# Nanobody variants against an ASCH domain-containing protein

Target, an ASCH domain-containing protein: MLLSFKADVFERVKSGEKIYEHRRVFPDESVKAYLYISTPVKAIVGIMRLDNRVQIESWKKKYSYDEATLSRIDNYLSKHTVAMEITEFQMTNAIPLEKLRNDLPGFVVPQMYYYIENTELLKYLEKNLDPVGEPIKHSFDNIPPELICTH

Starting nanobody, numbered sequentially along the chain: DVQLVESGGGLVQPGGSLRLSCAASGFTIRNYFLGWFRQAPGKEREFIGAIFRSWNYPFYAVSVKGRFTISRDNSKNTLYLQMNSLRPEDTAVYYCAAIGFDEDTGEEYIYWGQGTLVTVSS

Backbone model:
């Protein structure tokens, strides 16, 4: 998968403020997502693992003791149905859009995301992205309510 | 008033070095995503590298990795770009940017510097 984020959203993944990716539809399987950061950065900069699909509505029972969290859950349910755990995040070197277009003439900038299995783009990313620093792994034991439907 | 001012551009020979500065006023740089960008004649503005507010290490575009170093000095409210092993293809106007996020509106916003010209020529 090639996934588009704004720079602030990407930074919140790194800080641990965002541990879920929320969607209306998502396959119930482990997904490797390459990250494209939108304008002004316009570059592929990292890799995430998305896993363990959860129904957002199931959080209403789990966090029923916290009205602020219930309010946020209801707000998210207006546009989303499922959440994926961001189980791992790895920074890489950046590949800017101009280089992507030069090396891959048919490259399409993701608006939200698209799948890249069995594509020249996937082969290119596997060859040209080098990890920077250690991967971040998030824990999903005893998730506090302030992390639910906040980012 | 929020302002970013780049300085340190100029003419340099291939293989040479140059250090750019980006002085911020009206905001504290440590709370921002800070990036360097460049625009060569006839091309779109290109991302070079950045420091995120929550990360220990900067990250770089492949075209400059190993040659360019980004650092910041929070006490001087200044971002730096050290450019080594310069090539003619590094000739561009260099811009710094600060990307912020309004917690109340959920909107991302960008402050740009005016740019500084770097020319790499024999």
């Amino acid at each position: 998968m090639l996934l588009s984020f704004k720079a602030d959203v990407f930074e919140r993944v790194k800080s641990g403020e965002k541990i879920y990716e929320h969607r209306r539809v998502f396959p119930d399987e482990s997904v490797k997502a390459y990250l494209y950061i939108s304008t002004p950065v316009k570059a592929i900069v990292g890799i995430m693992r998305l896993d363990n699909r959860v129904q957002i509505e199931s959080w209403k029972k789990k966090y029923s003791y916290d009205e602020a969290t219930l309010s946020r859950i209801d707000n998210y349910l207006s546009k989303h149905t499922v959440a994926m755990e961001i189980t791992e995040f790895q920074m890489t070197n950046a590949i800017p859009l101009e280089k992507l277009r030069n090396d891959l003439p048919g490259f399409v900038v993701p608006q939200m995301y698209y799948y890249i299995e069995n594509t020249e783009l996937l082969k290119y990313l596997e060859k040209n992205l080098d990890p920077v620093g250690e991967p971040i792994k998030h824990s999903f034991d005893n998730i506090p309510p302030e992390l639910i439907c906040t980012h | 008033d929020v302002q970013l001012v780049e300085s340190g551009g100029g003419l340099v020979q291939p293989g040479g070095s140059l250090r750019l500065s980006c002085a911020a006023s009206g905001f504290t740089i440590r709370n921002y995503f800070l990036g360097w960008f460049r625009q060569a004649p006839g091309k779109e503005r290109e991302f070079i590298g950045a420091i995120f507010r929550s990360w220990n290490y900067p990250f770089y575009a492949v075209s400059v990795k190993g040659r360019f170093t980004i650092s910041r000095d929070n006490s001087k409210n200044t971002l730096y770009l050290q450019m080594n092993s310069l090539r003619p293809e590094d000739t561009a106007v260099y811009y710094c940017a600060a990307i912020g996020f309004d917690e109340d509106t959920g909107e991302e916003y960008i402050y740009w510097g005016q740019g500084t010209l770097v020319t790499v020529s024999s």

Every structure and binding outcome described here is computed, not measured.

## 1. I110T

In the starting design, which is the first reference, I110 in the binder's CDR3 loop rests against target P40. What does a smaller, polar threonine do here?

Result: The change is predicted to boost binding greatly, and this variant becomes the reference. T110 only grazes P40, so the contacts do not explain the gain. The position may simply suit a less hydrophobic side chain.

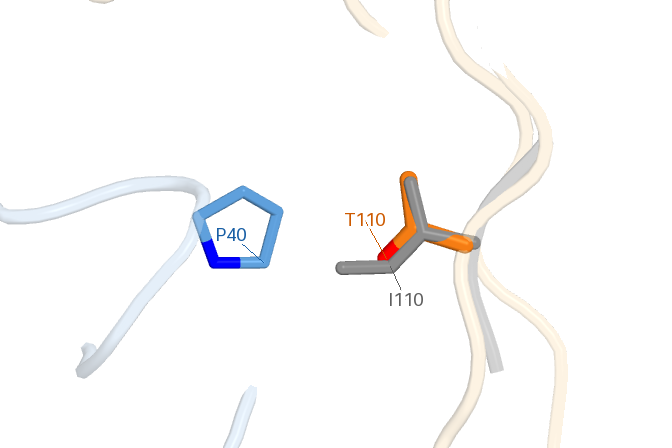
I110T beside target P40, with the old side chain gray, the new one orange and target residues blue. Dashes in these pictures mark polar contacts in a single prediction; the description keeps to bonds found in a majority of the models.

## 2. Y57F

Binder Y57 in CDR2 lies against target M91 and V132 and hydrogen-bonds to the backbone of V132 and G133. Does removing its hydroxyl matter?

Result: The change is predicted to be neutral, and the reference stays. F57 keeps the V132 contact without the hydrogen bonds, which suggests that they add little.

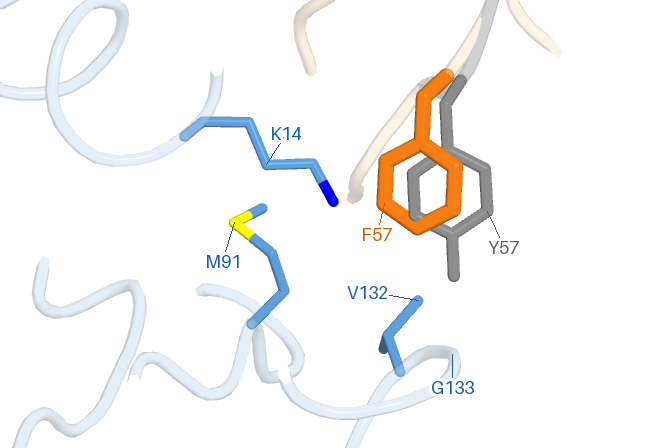
Y57F near target K14, M91, V132 and G133.

## 3. F101E

Binder F101 in CDR3 leans on target D8. How does glutamate fare in its place?

Result: It is expected to reduce affinity. E101 forms a salt bridge with target R12, but binder E103 loses its own bridge to that residue. The new carboxylate also sits near the acidic D8, so the variant probably trades one ion pair for another while adding repulsion.

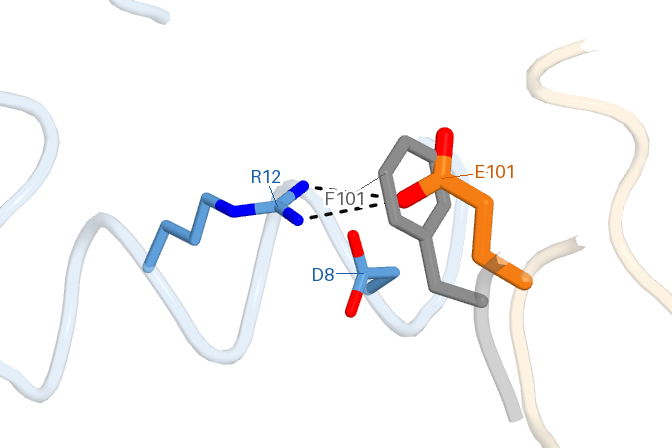
F101E with target D8 and R12.

## 4. F33I/F101P

In the reference, binder F33 in CDR1 touches target F10, and binder F101 touches target D8. What follows when isoleucine and proline replace these aromatic residues?

Result: The modelled interface deteriorates. I33 meets target A7 instead, P101 has no lasting contact, and binder R53 loses its salt bridge to target E11. The loss of either aromatic ring could be responsible.

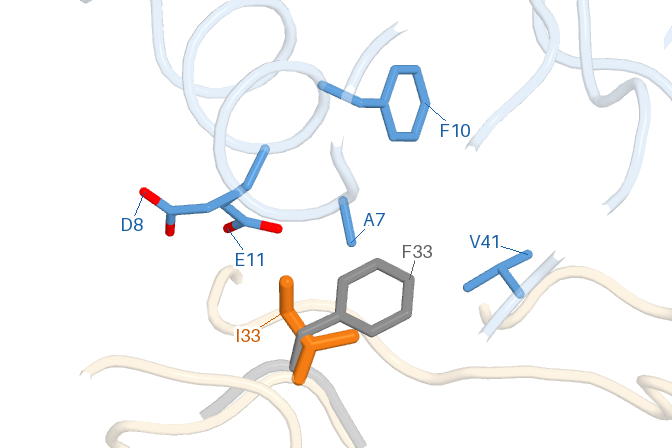
F33I among target A7, D8, F10, E11 and V41.

## 5. G106D/E108D

In CDR3, binder G106 has no stable contact, while E108 lies against target K6 and A7 and hydrogen-bonds to the backbone of A7 and D8. What if both become aspartate?

Result: The pair is predicted to diminish binding. D106 gains a backbone hydrogen bond with K6, but D108 loses the bond to D8, and binder E103 loses its bridge to target R12. Aspartate may be too short at 108, though neither change is isolated.

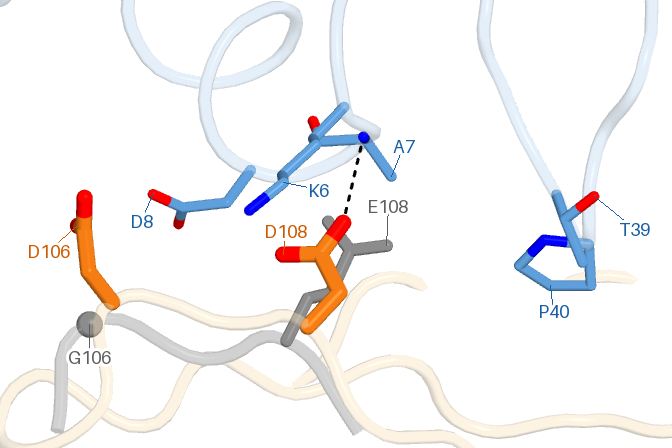
G106D/E108D with target K6, A7, D8, T39 and P40.

## 6. Y57V/T110I

Binder Y57 contacts target M91, V132 and G133, and binder T110 brushes target P40. What is the effect of valine at 57 with isoleucine back at 110?

Result: The combination is predicted to be deleterious. V57 scarcely reaches V132, and I110 again rests on P40. Undoing the favorable I110T change probably contributes, while the cost of losing the ring is unclear.

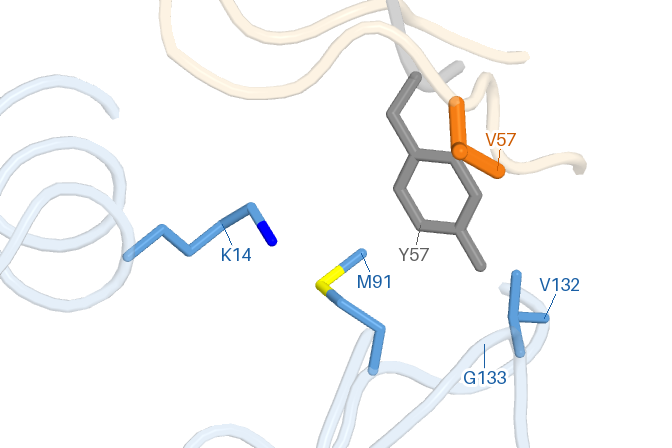
Y57V near target K14, M91, V132 and G133.

## 7. F52H

Binder F52 in CDR2 sits among target F10, E11, K14 and M91. Can histidine stand in for it?

Result: Affinity is expected to fall sharply, and the binder cannot be placed reliably on the target. F10, M91 and the aliphatic parts of E11 and K14 likely form a nonpolar patch that suits phenylalanine better than a smaller, polar ring.

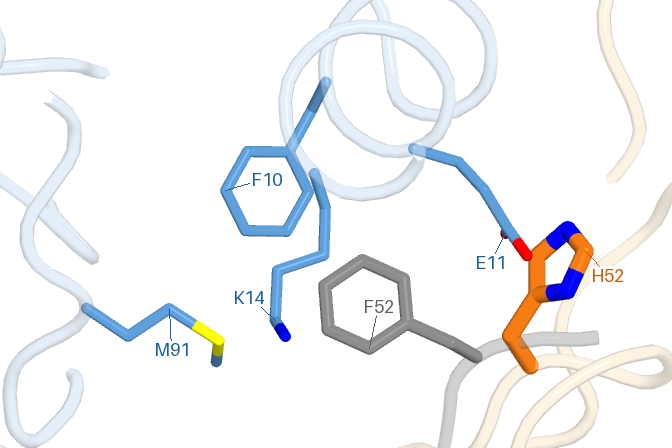
F52H laid onto the reference pose, with target F10, E11, K14 and M91.

## 8. F33R

The ring of binder F33 meets target F10. What happens with a long, positively charged arginine there?

Result: The change is predicted to be strongly deleterious. No dependable binding geometry emerges, so new contacts are unknown. A plausible cause is the cost of burying a charge beside a hydrophobic part of the target.

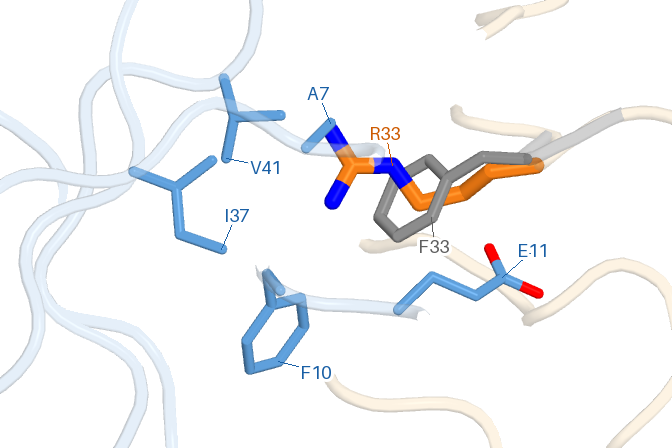
F33R laid onto the reference pose, with target A7, F10, E11, I37 and V41.

## 9. F52N

Asparagine offers a small amide where binder F52 touches target F10, E11, K14 and M91. How does the interface respond?

Result: The modelled interface deteriorates severely, leaving the binder's placement uncertain. As with histidine, hydrogen-bonding capacity appears to be a poor substitute for a broad nonpolar surface.

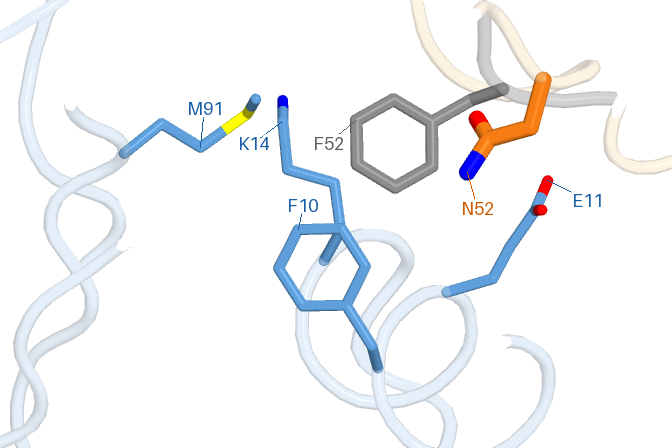
F52N laid onto the reference pose, with target F10, E11, K14 and M91.

## 10. S54I/E103A

Binder S54 in CDR2 makes a backbone hydrogen bond with target E11, and binder E103 pairs with target R12. What comes of making both binder residues nonpolar?

Result: Together the changes are expected to reduce affinity. I54 only skims target E11, S15 and E17, and A103 holds no steady contact. Losing the hydrogen bond, the salt bridge or both could account for the decline.

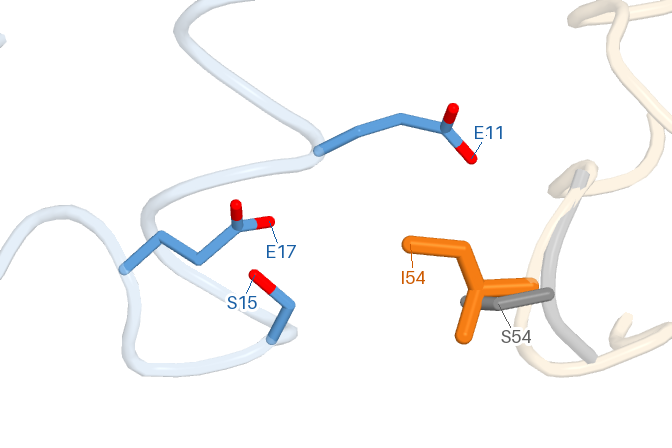
S54I beside target E11, S15 and E17.

## 11. S54T/Y57F

Binder S54 bonds to target E11, while binder Y57 contacts target M91, V132 and G133. What do two conservative replacements do?

Result: Predicted binding is essentially unchanged, so the reference stays. T54 keeps the backbone bond, makes a further hydrogen bond to E11 and touches target S15, while F57 rests on V132. Position 54 seems to accept either small hydroxyl-bearing residue.

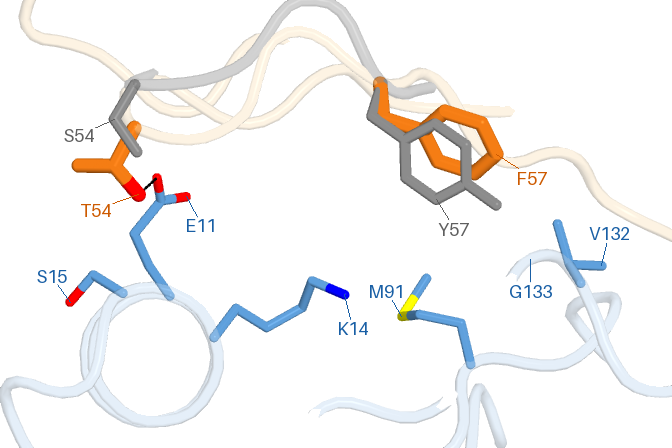
S54T/Y57F with target E11, K14, S15, M91, V132 and G133.

## 12. F52T

Binder F52 spans target F10, E11, K14 and M91. How does a short, branched threonine compare?

Result: It is predicted to diminish binding. The binder adopts a different pose, with T52 against target Y114 and Y115. This shift fits the idea that phenylalanine anchors the original arrangement.

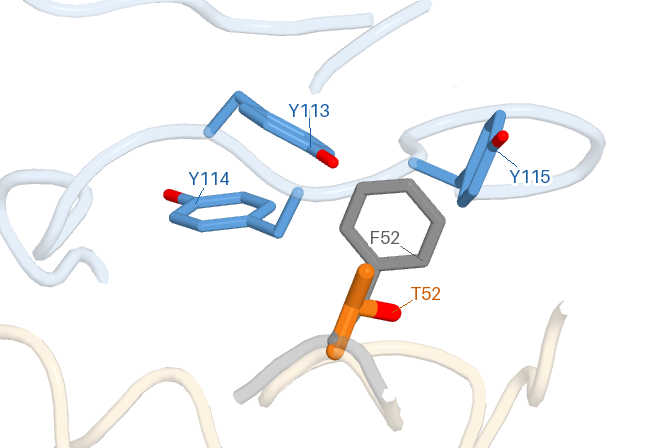
F52T near target Y113, Y114 and Y115, with the reference binder laid onto the variant's pose.

## 13. F101H/T110V

Binder F101 lies against target D8, and binder T110 lightly touches target P40. What if they become histidine and valine?

Result: The variant is predicted to be deleterious. H101 still meets D8 and V110 settles against P40, so the contacts offer no clear explanation. Valine resembles threonine without the hydroxyl, which is consistent with a polar preference at 110, but histidine could equally be the cause.

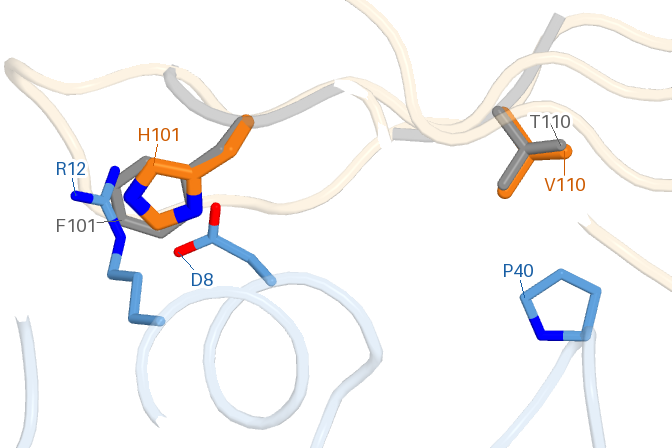
F101H/T110V with target D8, R12 and P40.

## 14. F52D/R53Y

Binder F52 nestles among target F10, E11, K14 and M91. Its neighbor R53 forms salt bridges with target D8 and E11 and a backbone hydrogen bond with E11, while lying near the like-charged R12. How do aspartate and tyrosine perform here?

Result: They are expected to reduce affinity greatly, and no trustworthy pose is found. Aspartate would put a negative charge near E11 in place of the ring, and tyrosine cannot form arginine's salt bridges. Both may contribute.

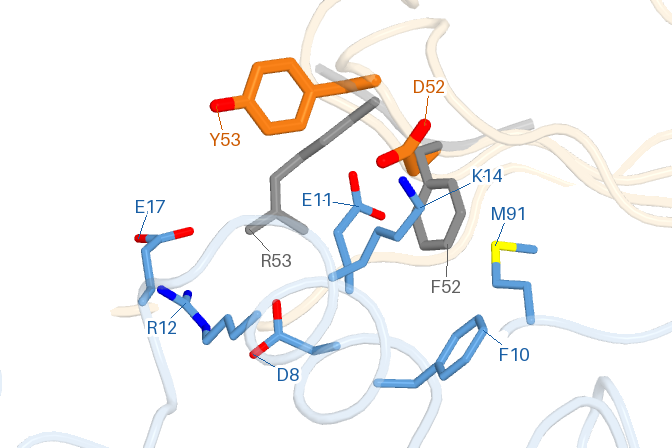
F52D/R53Y laid onto the reference pose, with target D8, F10, E11, R12, K14, E17 and M91.

## 15. T28S/Y57F

Binder T28 in CDR1 has no persistent target contact, whereas Y57 touches target M91 and V132 and bonds to the backbone of V132 and G133. What does serine at 28 do alongside phenylalanine at 57?

Result: The pair is predicted to be beneficial and joins I110T in the reference. F57 lies against target K14, M91 and V132, S28 makes no lasting contact, and binder R53 loses its bridge to target E11. Since Y57F alone is neutral, S28 may help indirectly, but the contacts do not show how.

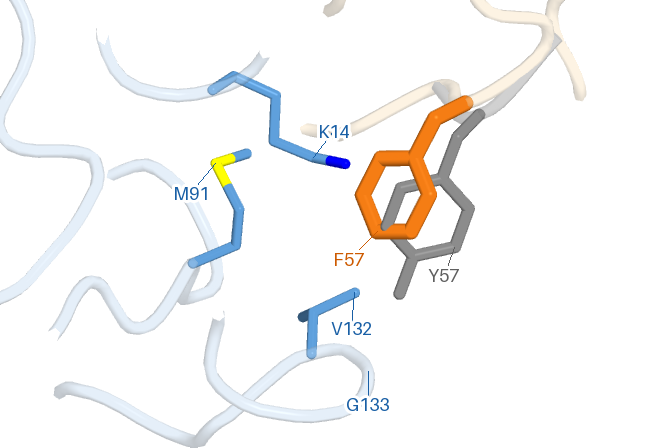
Y57F among target K14, M91, V132 and G133.

## 16. W55D/G106D

Binder W55 in CDR2 just reaches target K14, and binder G106 has no regular partner on the target. What happens with aspartate at both positions?

Result: The changes are expected to enhance affinity, and both are carried forward. D55 forms a salt bridge with K14, D106 grazes target K6, and binder R53 regains its bridge to target E11. Replacing a little-used ring with a complementary charge is a plausible reason, although neither change is tested alone.

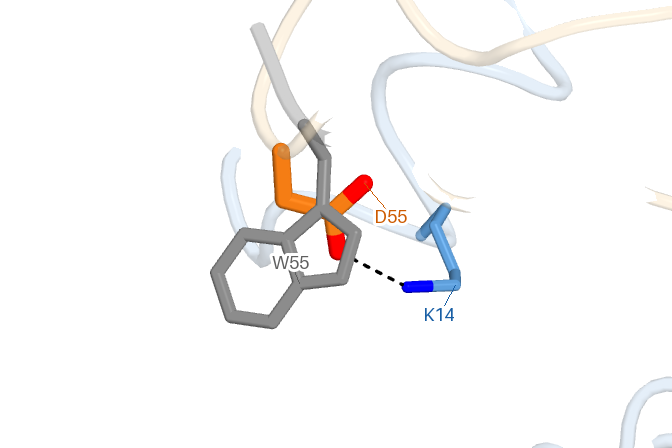
W55D beside target K14.

## What this target wants from a binder

The best design overall carries T28S/W55D/Y57F/G106D/I110T and is predicted to bind far better than the starting nanobody.

Its sequence is: DVQLVESGGGLVQPGGSLRLSCAASGFSIRNYFLGWFRQAPGKEREFIGAIFRSDNFPFYAVSVKGRFTISRDNSKNTLYLQMNSLRPEDTAVYYCAAIGFDEDTDEEYTYWGQGTLVTVSS

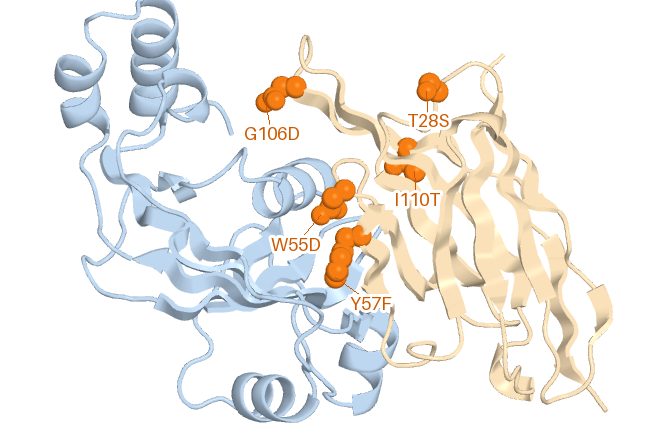
The whole final complex, with the target pale blue, the binder pale orange and side chains that differ from the start as orange spheres.

The predictions favor an aromatic core, with binder F52 against target F10, E11, K14 and M91, and binder F33 against target A7 and F10. Position 57 accepts phenylalanine or tyrosine beside target M91 and V132.

Around this core they favor complementary charges: binder R53 with target D8 and E11, binder D55 with target K14, and binder E103 with target R12. The better models also keep serine or threonine at 54, phenylalanine at 101 and glutamate at 108. Much of this evidence comes from paired changes, so individual contributions are uncertain. At 110, a single change shows a strong predicted preference for threonine over isoleucine.

Other modelled contacts come from positions that are never varied. Binder F37, F47, F59, I99 and W112 cover a largely nonpolar surface that includes target P40, V41, V45 and A94, and binder Y60 and V62 pair with the backbone of target A94.

The predictions argue against polar or charged replacements for binder F52, arginine at 33 and glutamate at 101 beside target D8. They also suggest caution about shortening binder E108 or removing the polar contacts with target E11 and R12.